# Fitting an antibody to a charged, helical surface

How does an antibody grip a surface where charges and greasy patches sit side by side? On this phage tail assembly protein from Alteromonadales, arginine, lysine and glutamate crowd among valines, leucine and aromatic rings. A binder must cover the nonpolar surface without stranding charges away from water.

All structures and changes in binding here are computed, not measured.

Target: MTEIIKLTFPVTVDGHEYAELNMRRPKVRDRLMVDKADISESESEIRYFSHLCEVSPDIIEELDWSDFVKLREALQAFLVSRPSV

Starting antibody Fv: VH: EVQLQESGPSLVKPSQTLSLTCSVTGDYSPLLDPSWIRKFPGNKLEYMGYISFFGYKDYHPSLKSRISITRDTSKNQYYLQLNSVTTEDTATYYCASFFGTVWGAGTTVTVSS VL: DIVLTQSPATLSVTPGDSVSLSCRASQSIVEHLHWYQQKSHESPRLLIKYTDELLSGIPSRFSGSGSGTDFTLSINSVETEDFGMYFCQQLVSEPPTFGGGTKLEIK

Modelled complex:
């Protein structure tokens, strides 16, 4: 399952414009990969979203704060809701 | 369902530290990202700050010098400390999900001699 | 900080009236305005996110509109359960900020 996040402020990195991101449902390994990195909390968040959206961390780093907040909202919705059988 | 509940003293003296606890219960996902919001007499709301799932903290600039938000993930508790309080810190204090979908009942704190 | 100015401060109406509550931002927030209701002795309740997206369970008599700096919450045919405080909030720039509120009261 993926969630589409439309960006209010599209990002251009390396000549590619991103007007939306697609976030997949988190797996335990996604958290473990970030936990092993021994990096700051904010860098951990960026790397985590980079993994879930399958984009370079540069894309996440260039997001407008309000669009980054949308990523947090989408992630919370995945983890609050239980998957159906 | 997820429930949030604030607890702490209802009366604090000026210059002391206000300490509040937000307890999370129910079918909780770890990414609730609780924030602290207060409502002053006169119905003005102020966003105070939050702590993310990864421990990132964001504080309102006007409070940054005297606020601390921390957590104990093993207890599903989130803590607010506000140092050097004055009577102007008298308010009802809420914890809520960052996106405002779940709110605690609020706890009223009076700062008075 | 982005300042949100709500008007009027108090709106006295009779049940059945239709009303509009204003929220004006000090700079463009595009469509990132959210509306809360707070009844007496209750916690705030999110009604509308992103200007016009009603949350599940919110009556269809509530609607939102606007963009940029000028936003409106409309209630068609106010019911007795609608009286209370209404707040707007922006989540475009840090820090998140709220408007000063509009009190909707019975005339």

Numbering runs sequentially along each chain, not by an antibody scheme. Each design is built from and compared with the working design, the best so far.

## Design 1

What verdict would you give heavy-chain F54W + light-chain H32S? Unfavourable; predicted binding goes down.

Beforehand, F54 in CDR-H2 lies against target R31, V34, S44, E45 and Y48, while H32 in CDR-L1 hydrogen-bonds to target T8. The variant cannot be placed reliably, so its contacts offer no explanation.

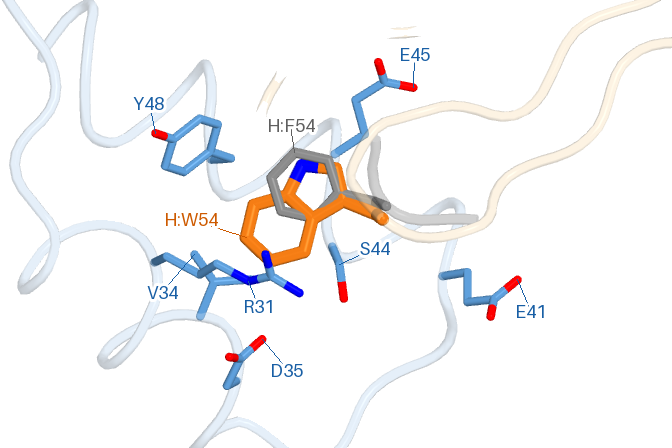
Heavy-chain F54W near target V34, E45 and Y48, with the old side chain gray, the new one orange and target residues blue. Each close-up shows one of several predicted models, with close polar atoms joined by dashes; the text follows the consensus of the predictions, so the two can differ.

## Design 2

Is heavy-chain F53R + light-chain E31T a help, a hindrance or neither? A major hindrance, the prediction says.

F53 in CDR-H2 rests on target R31, and light-chain E31 only grazes target T8. An arginine beside an arginine could be repelled, but with no dependable model of this complex, that remains a guess.

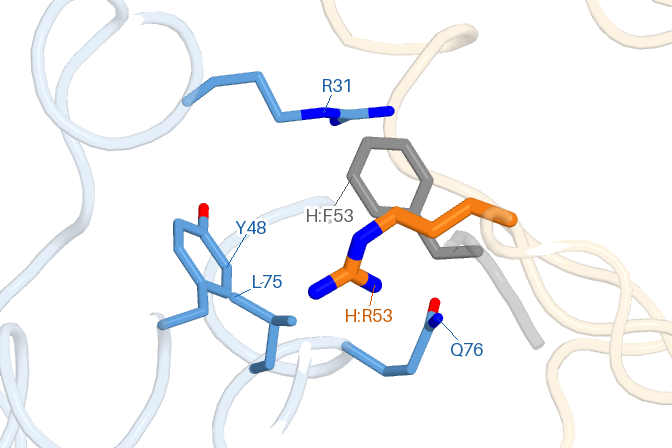
Heavy-chain F53R with target R31 and Y48.

## Design 3

Is binding worse or better with heavy-chain T101L + light-chain V30Y? Far better, as modelled.

Y30 in CDR-L1 meets target T8 and F9 as valine did, plausibly covering more of them with its ring. L101 in CDR-H3, like threonine, just brushes target Q76. Light-chain E31 gains a hydrogen bond to target T8 and a salt bridge to K70. The replacements share the credit, and both enter the working design.

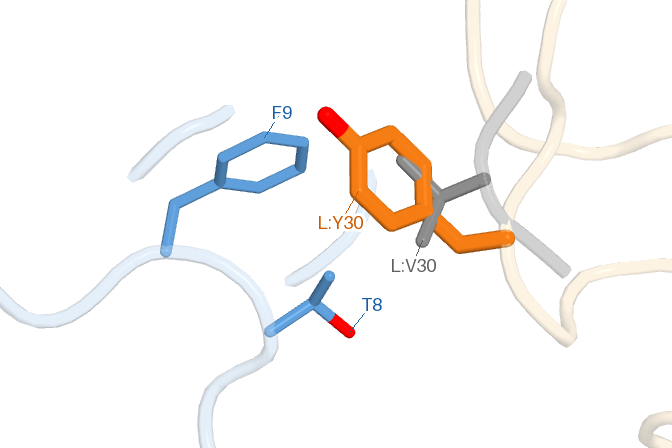
Light-chain V30Y with target T8 and F9.

## Design 4

What happens when the binder carries heavy-chain F99G + light-chain V92F? Predicted binding improves.

F92 in CDR-L3 keeps valine's contact with target S66 and reaches F9, pairing two aromatic side chains. Glycine largely withdraws from target E73, while neighbouring heavy-chain F98 picks up E73 and Q76. These gains may outweigh the lost salt bridge between light-chain K49 and target E73. Both replacements are carried forward.

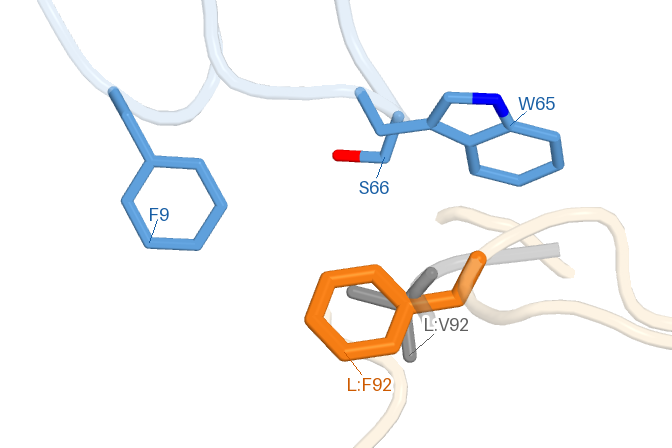
Light-chain V92F with target F9, W65 and S66.

## Design 5

Is binding diminished in the light-chain E31D + H32F variant? Yes, it is predicted to fall sharply.

In CDR-L1, the shorter D31 still hydrogen-bonds to target T8 but loses the salt bridge to K70. F32 touches more of the target, yet cannot make histidine's hydrogen bond to T8. Those two polar links may matter more than the added packing.

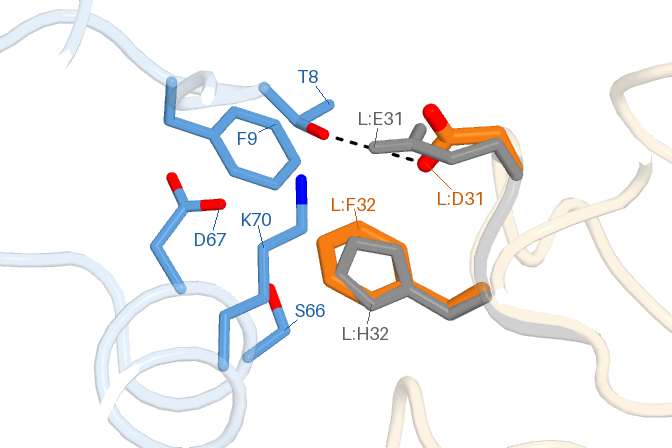
Light-chain E31D + H32F with target T8, F9, S66 and K70.

## Design 6

How would you judge heavy-chain L31Y + L101M? Neutral; computed binding is about flat.

Y31 in CDR-H1 contacts target R31 and L79, just as leucine does. M101 keeps target V80 but loses A77, both of which L101 touches in the working design. The extra bulk finds no new partner, and neither replacement is kept.

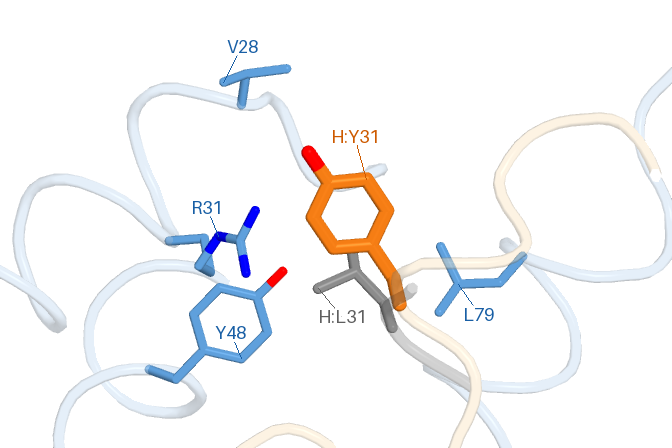
Heavy-chain L31Y with target R31, Y48 and L79.

## Design 7

Does heavy-chain F54Y + light-chain S93Q help or hinder? Neither, really, in the prediction.

Y54 retains phenylalanine's contacts with target V34, S44, E45 and Y48 and adds R31, but its hydroxyl makes no evident hydrogen bond. Light-chain position 93 only skims target W65 either way. The working design stands.

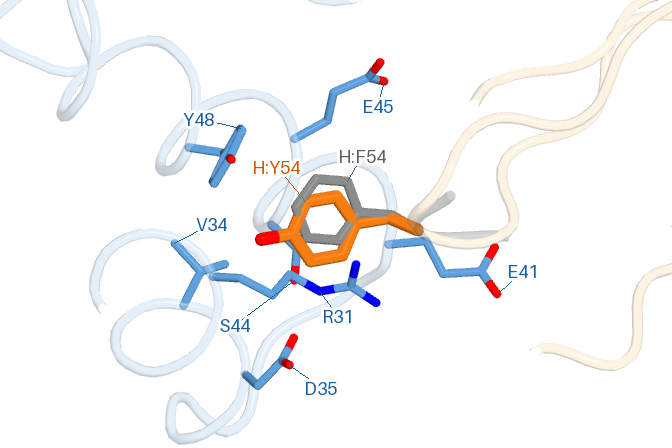
Heavy-chain F54Y with target R31, V34, E45 and Y48.

## Design 8

Is binding worse or better with heavy-chain L31V + light-chain S93E? Neither; it is expected to change little.

The smaller V31 keeps target L79, gives up target R31 and gains a backbone hydrogen bond to Q76, perhaps an even trade. E93, like serine, stays at the fringe of target W65. Neither is adopted.

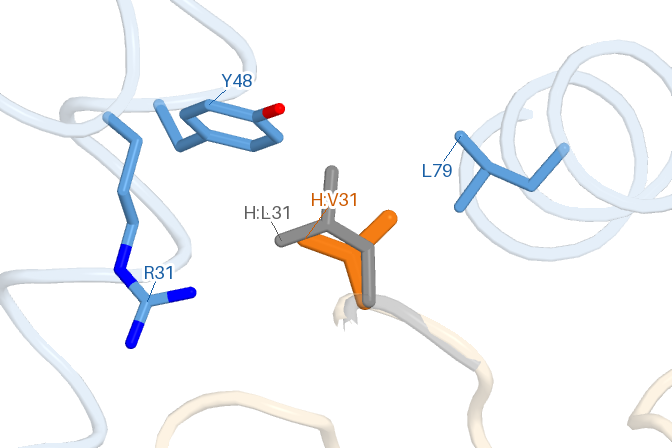
Heavy-chain L31V with target R31, Y48 and L79.

## Design 9

What happens with heavy-chain D33E + S97G? Modelled binding stays roughly level.

E33 in CDR-H1 repeats aspartate's packing and backbone hydrogen bond with target Q76, along with its awkward closeness to the negative target E45. G97 surrenders only faint contacts with target Q76 and V80. The working design is unchanged.

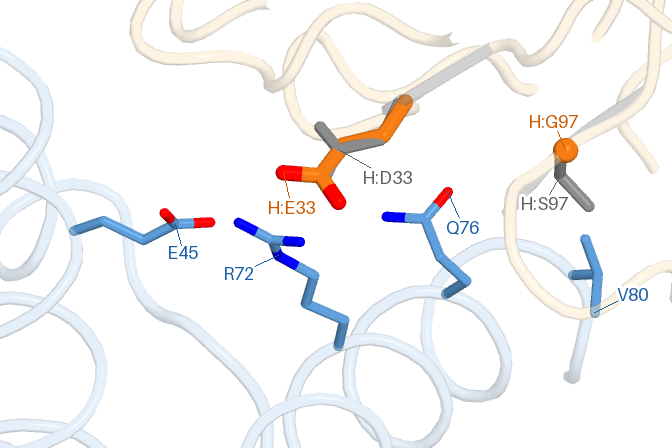
Heavy-chain D33E + S97G with target E45, Q76 and V80.

## Design 10

Is binding diminished by heavy-chain D33T + light-chain F92W? Yes, greatly, according to the prediction.

T33 removes the like-charge pairing with target E45 and keeps the backbone bond to Q76, but no longer packs against it. W92 touches target F9 and S66 as phenylalanine does, while light-chain H32 loses target K70. Lost packing or an oversized ring could contribute, though the contacts hardly explain so large a fall.

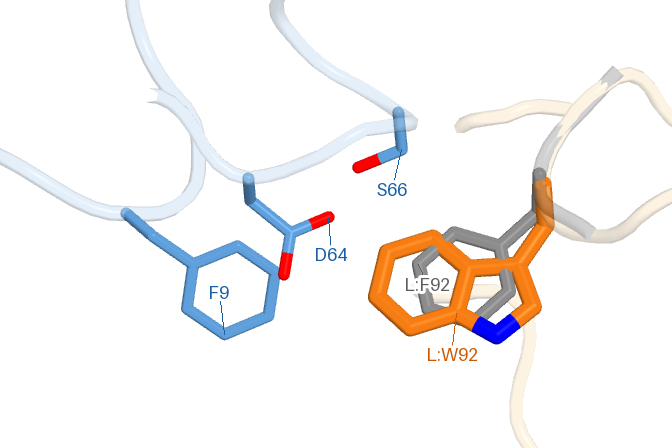
Light-chain F92W with target F9, D64 and S66.

## Design 11

What is your verdict on heavy-chain F53T + F54R? Unfavourable; computed binding drops.

T53 nearly lets go of target R31. R54 forms a salt bridge with target D35 and keeps S44, but abandons V34, E45 and Y48. One exposed ion pair may be poor payment for removing both rings together.

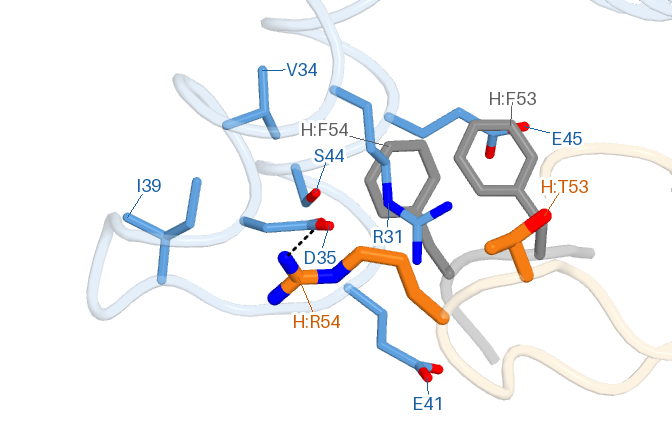
Heavy-chain F53T + F54R with target R31, V34, D35 and S44.

## Design 12

Is heavy-chain Y28H + F98W a help or a hindrance? Neither, as far as the model shows.

H28 loses tyrosine's slight touch on target L79. W98 in CDR-H3 holds target V69, R72 and E73 but drops Q76. Target E73 also swaps its hydrogen bond with light-chain Y50 for a salt bridge with light-chain K49, possibly balancing out. Neither replacement stays.

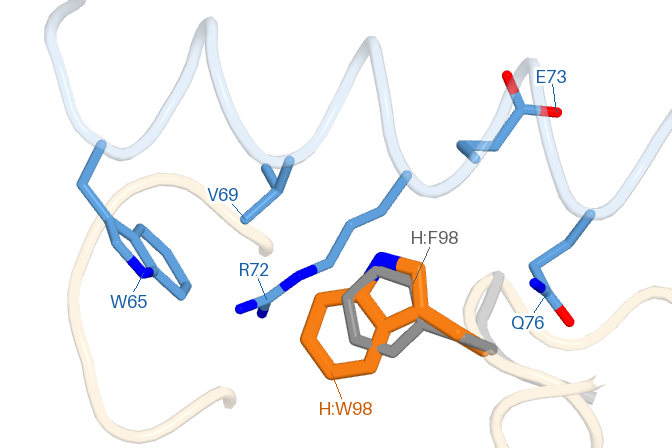
Heavy-chain F98W with target V69, R72, E73 and Q76.

## Design 13

Is binding worse or better with heavy-chain L32V + F54W? Neither; the prediction is about the same.

V32 settles against target V80, which leucine only brushes. W54 keeps phenylalanine's partners and adds target E41, while heavy-chain Y50 loses its hydrogen bond to target R72. The pair is not kept, but tryptophan fits here, which casts suspicion on light-chain H32S in design 1, although the background differs.

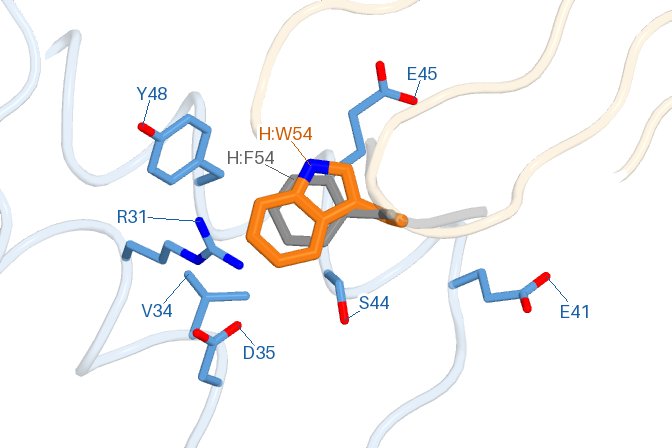
Heavy-chain F54W with target V34, E41, E45 and Y48.

## Design 14

What happens when the binder carries light-chain Y30D + Y50P? Predicted binding deteriorates badly.

D30 hydrogen-bonds to target T8 but leaves F9, and light-chain E31 loses its own bond to T8. Proline in CDR-L2 gives up tyrosine's packing on target K70 and E73 and its hydrogen bond to E73. Uncovering both patches probably explains the loss.

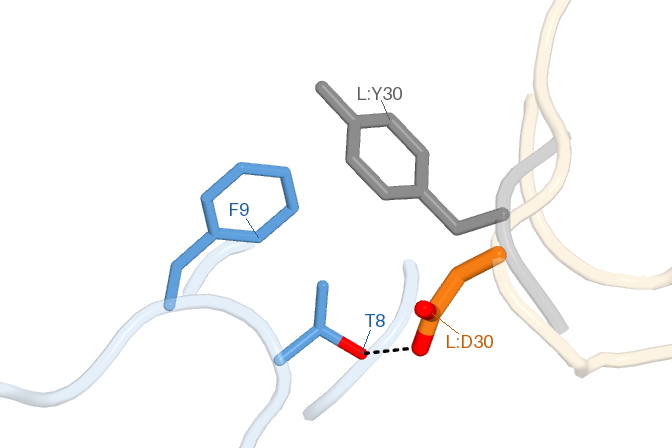
Light-chain Y30D with target T8 and F9.

## Design 15

Is binding diminished in the heavy-chain F54K + Y56D variant? No, it is modelled as largely undiminished.

K54 retains only target S44, and D56 replaces a marginal tyrosine with a negative charge near target E41 and E45. Heavy-chain F53 also loses target R31. The contacts do not explain this tolerance, but a ring at position 54 appears dispensable. The working design remains.

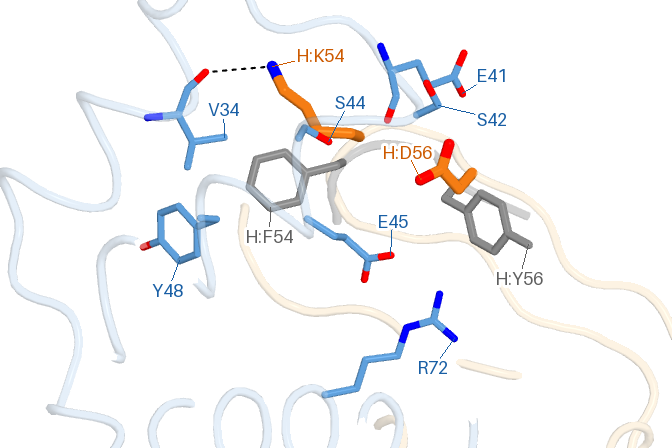
Heavy-chain F54K + Y56D with target E41, S44 and E45.

## Design 16

What verdict would you give heavy-chain S52T + light-chain L91S? Favourable; predicted binding goes up.

Serine in CDR-H2 scarcely reaches target E45, whereas T52, with its extra methyl, packs against target R72. Heavy-chain D33 also no longer sits close to target E45. Light-chain S91 gives up leucine's contact with target V69. The new packing and eased repulsion may outweigh that loss, and both replacements join the working design.

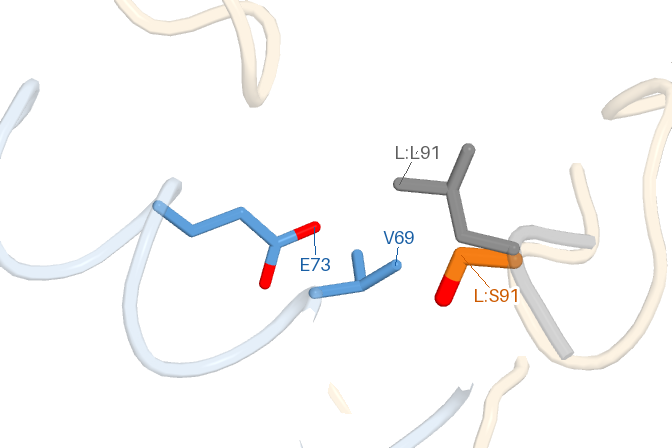
Light-chain L91S with target V69 and E73.

## Design 17

Does heavy-chain L32H + light-chain E94Y help or hinder? It hinders, by computation.

H32 presses on target L79 and V80, which leucine only grazes, and Y94 contacts target W65 as glutamate does. However, heavy-chain Y28, T52 and Y56 lose target L79, R72 and W65 respectively. The new rings may disturb the fit, but with other contacts gained, the cause is unclear.

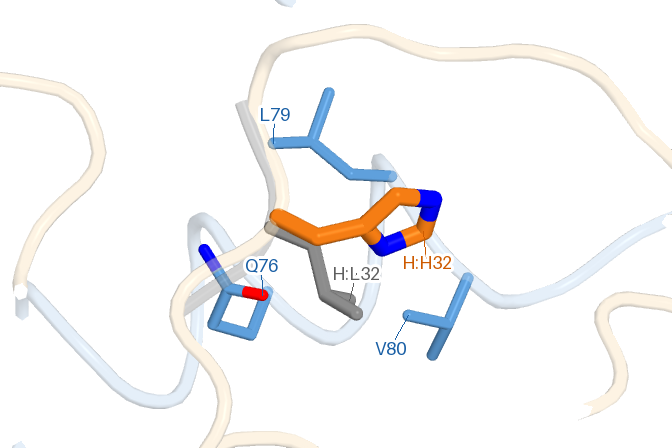
Heavy-chain L32H with target Q76, L79 and V80.

## Design 18

Is binding worse or better with light-chain Y50H + S91H? Neither; expected binding hardly moves.

H50 loses tyrosine's packing on target E73 but preserves the hydrogen bond to it and the contact with K70, unlike proline earlier. H91 regains target V69 without net benefit. Neither is retained.

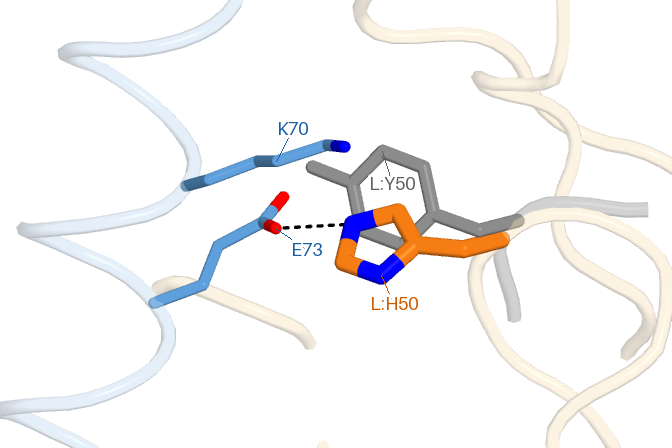
Light-chain Y50H with target K70 and E73.

## What this target wants

Design 16 is the best overall, predicted to bind far better than the start. It carries heavy-chain S52T + F99G + T101L and light-chain V30Y + L91S + V92F.

Final sequence: VH: EVQLQESGPSLVKPSQTLSLTCSVTGDYSPLLDPSWIRKFPGNKLEYMGYITFFGYKDYHPSLKSRISITRDTSKNQYYLQLNSVTTEDTATYYCASFGGLVWGAGTTVTVSS VL: DIVLTQSPATLSVTPGDSVSLSCRASQSIYEHLHWYQQKSHESPRLLIKYTDELLSGIPSRFSGSGSGTDFTLSINSVETEDFGMYFCQQSFSEPPTFGGGTKLEIK

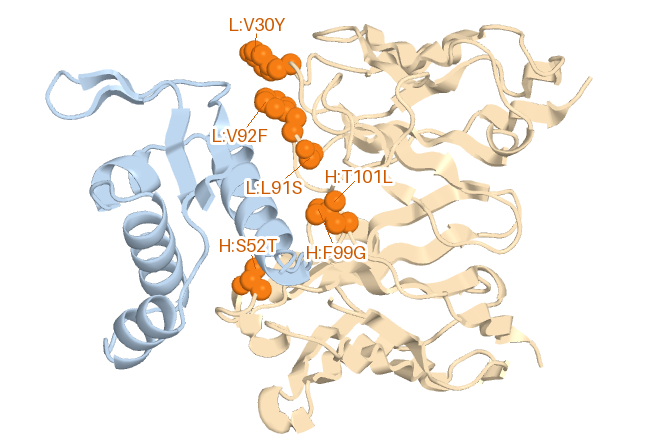
The final complex, with the target pale blue, the binder pale orange and side chains that differ from the start as orange spheres.

Because replacements come in pairs, single-position lessons are inferences. On the light chain, the predictions favor Y30 and F92 as aromatic cover for target F9. Beside them, E31 and H32 hydrogen-bond to target T8, with E31 long enough to reach K70. Light-chain position 50 suits a ring that can hydrogen-bond to target E73.

On the heavy chain, they favor an aromatic at 98 over target V69, R72 and E73, with glycine next door. They also favor T52 against target R72, F53 against target R31, a nonpolar residue at 101 by target V80, and aspartate or glutamate at 33 against target Q76. Heavy-chain positions 31 and 54 and light-chain position 93 are more forgiving.

The predictions discourage stripping both rings from heavy-chain 53 and 54 or from light-chain 30 and 50, and breaking the polar links to target T8 and K70. Be wary, too, of arginine facing target R31, and of enlarging rings such as light-chain F92 that already reach their partners.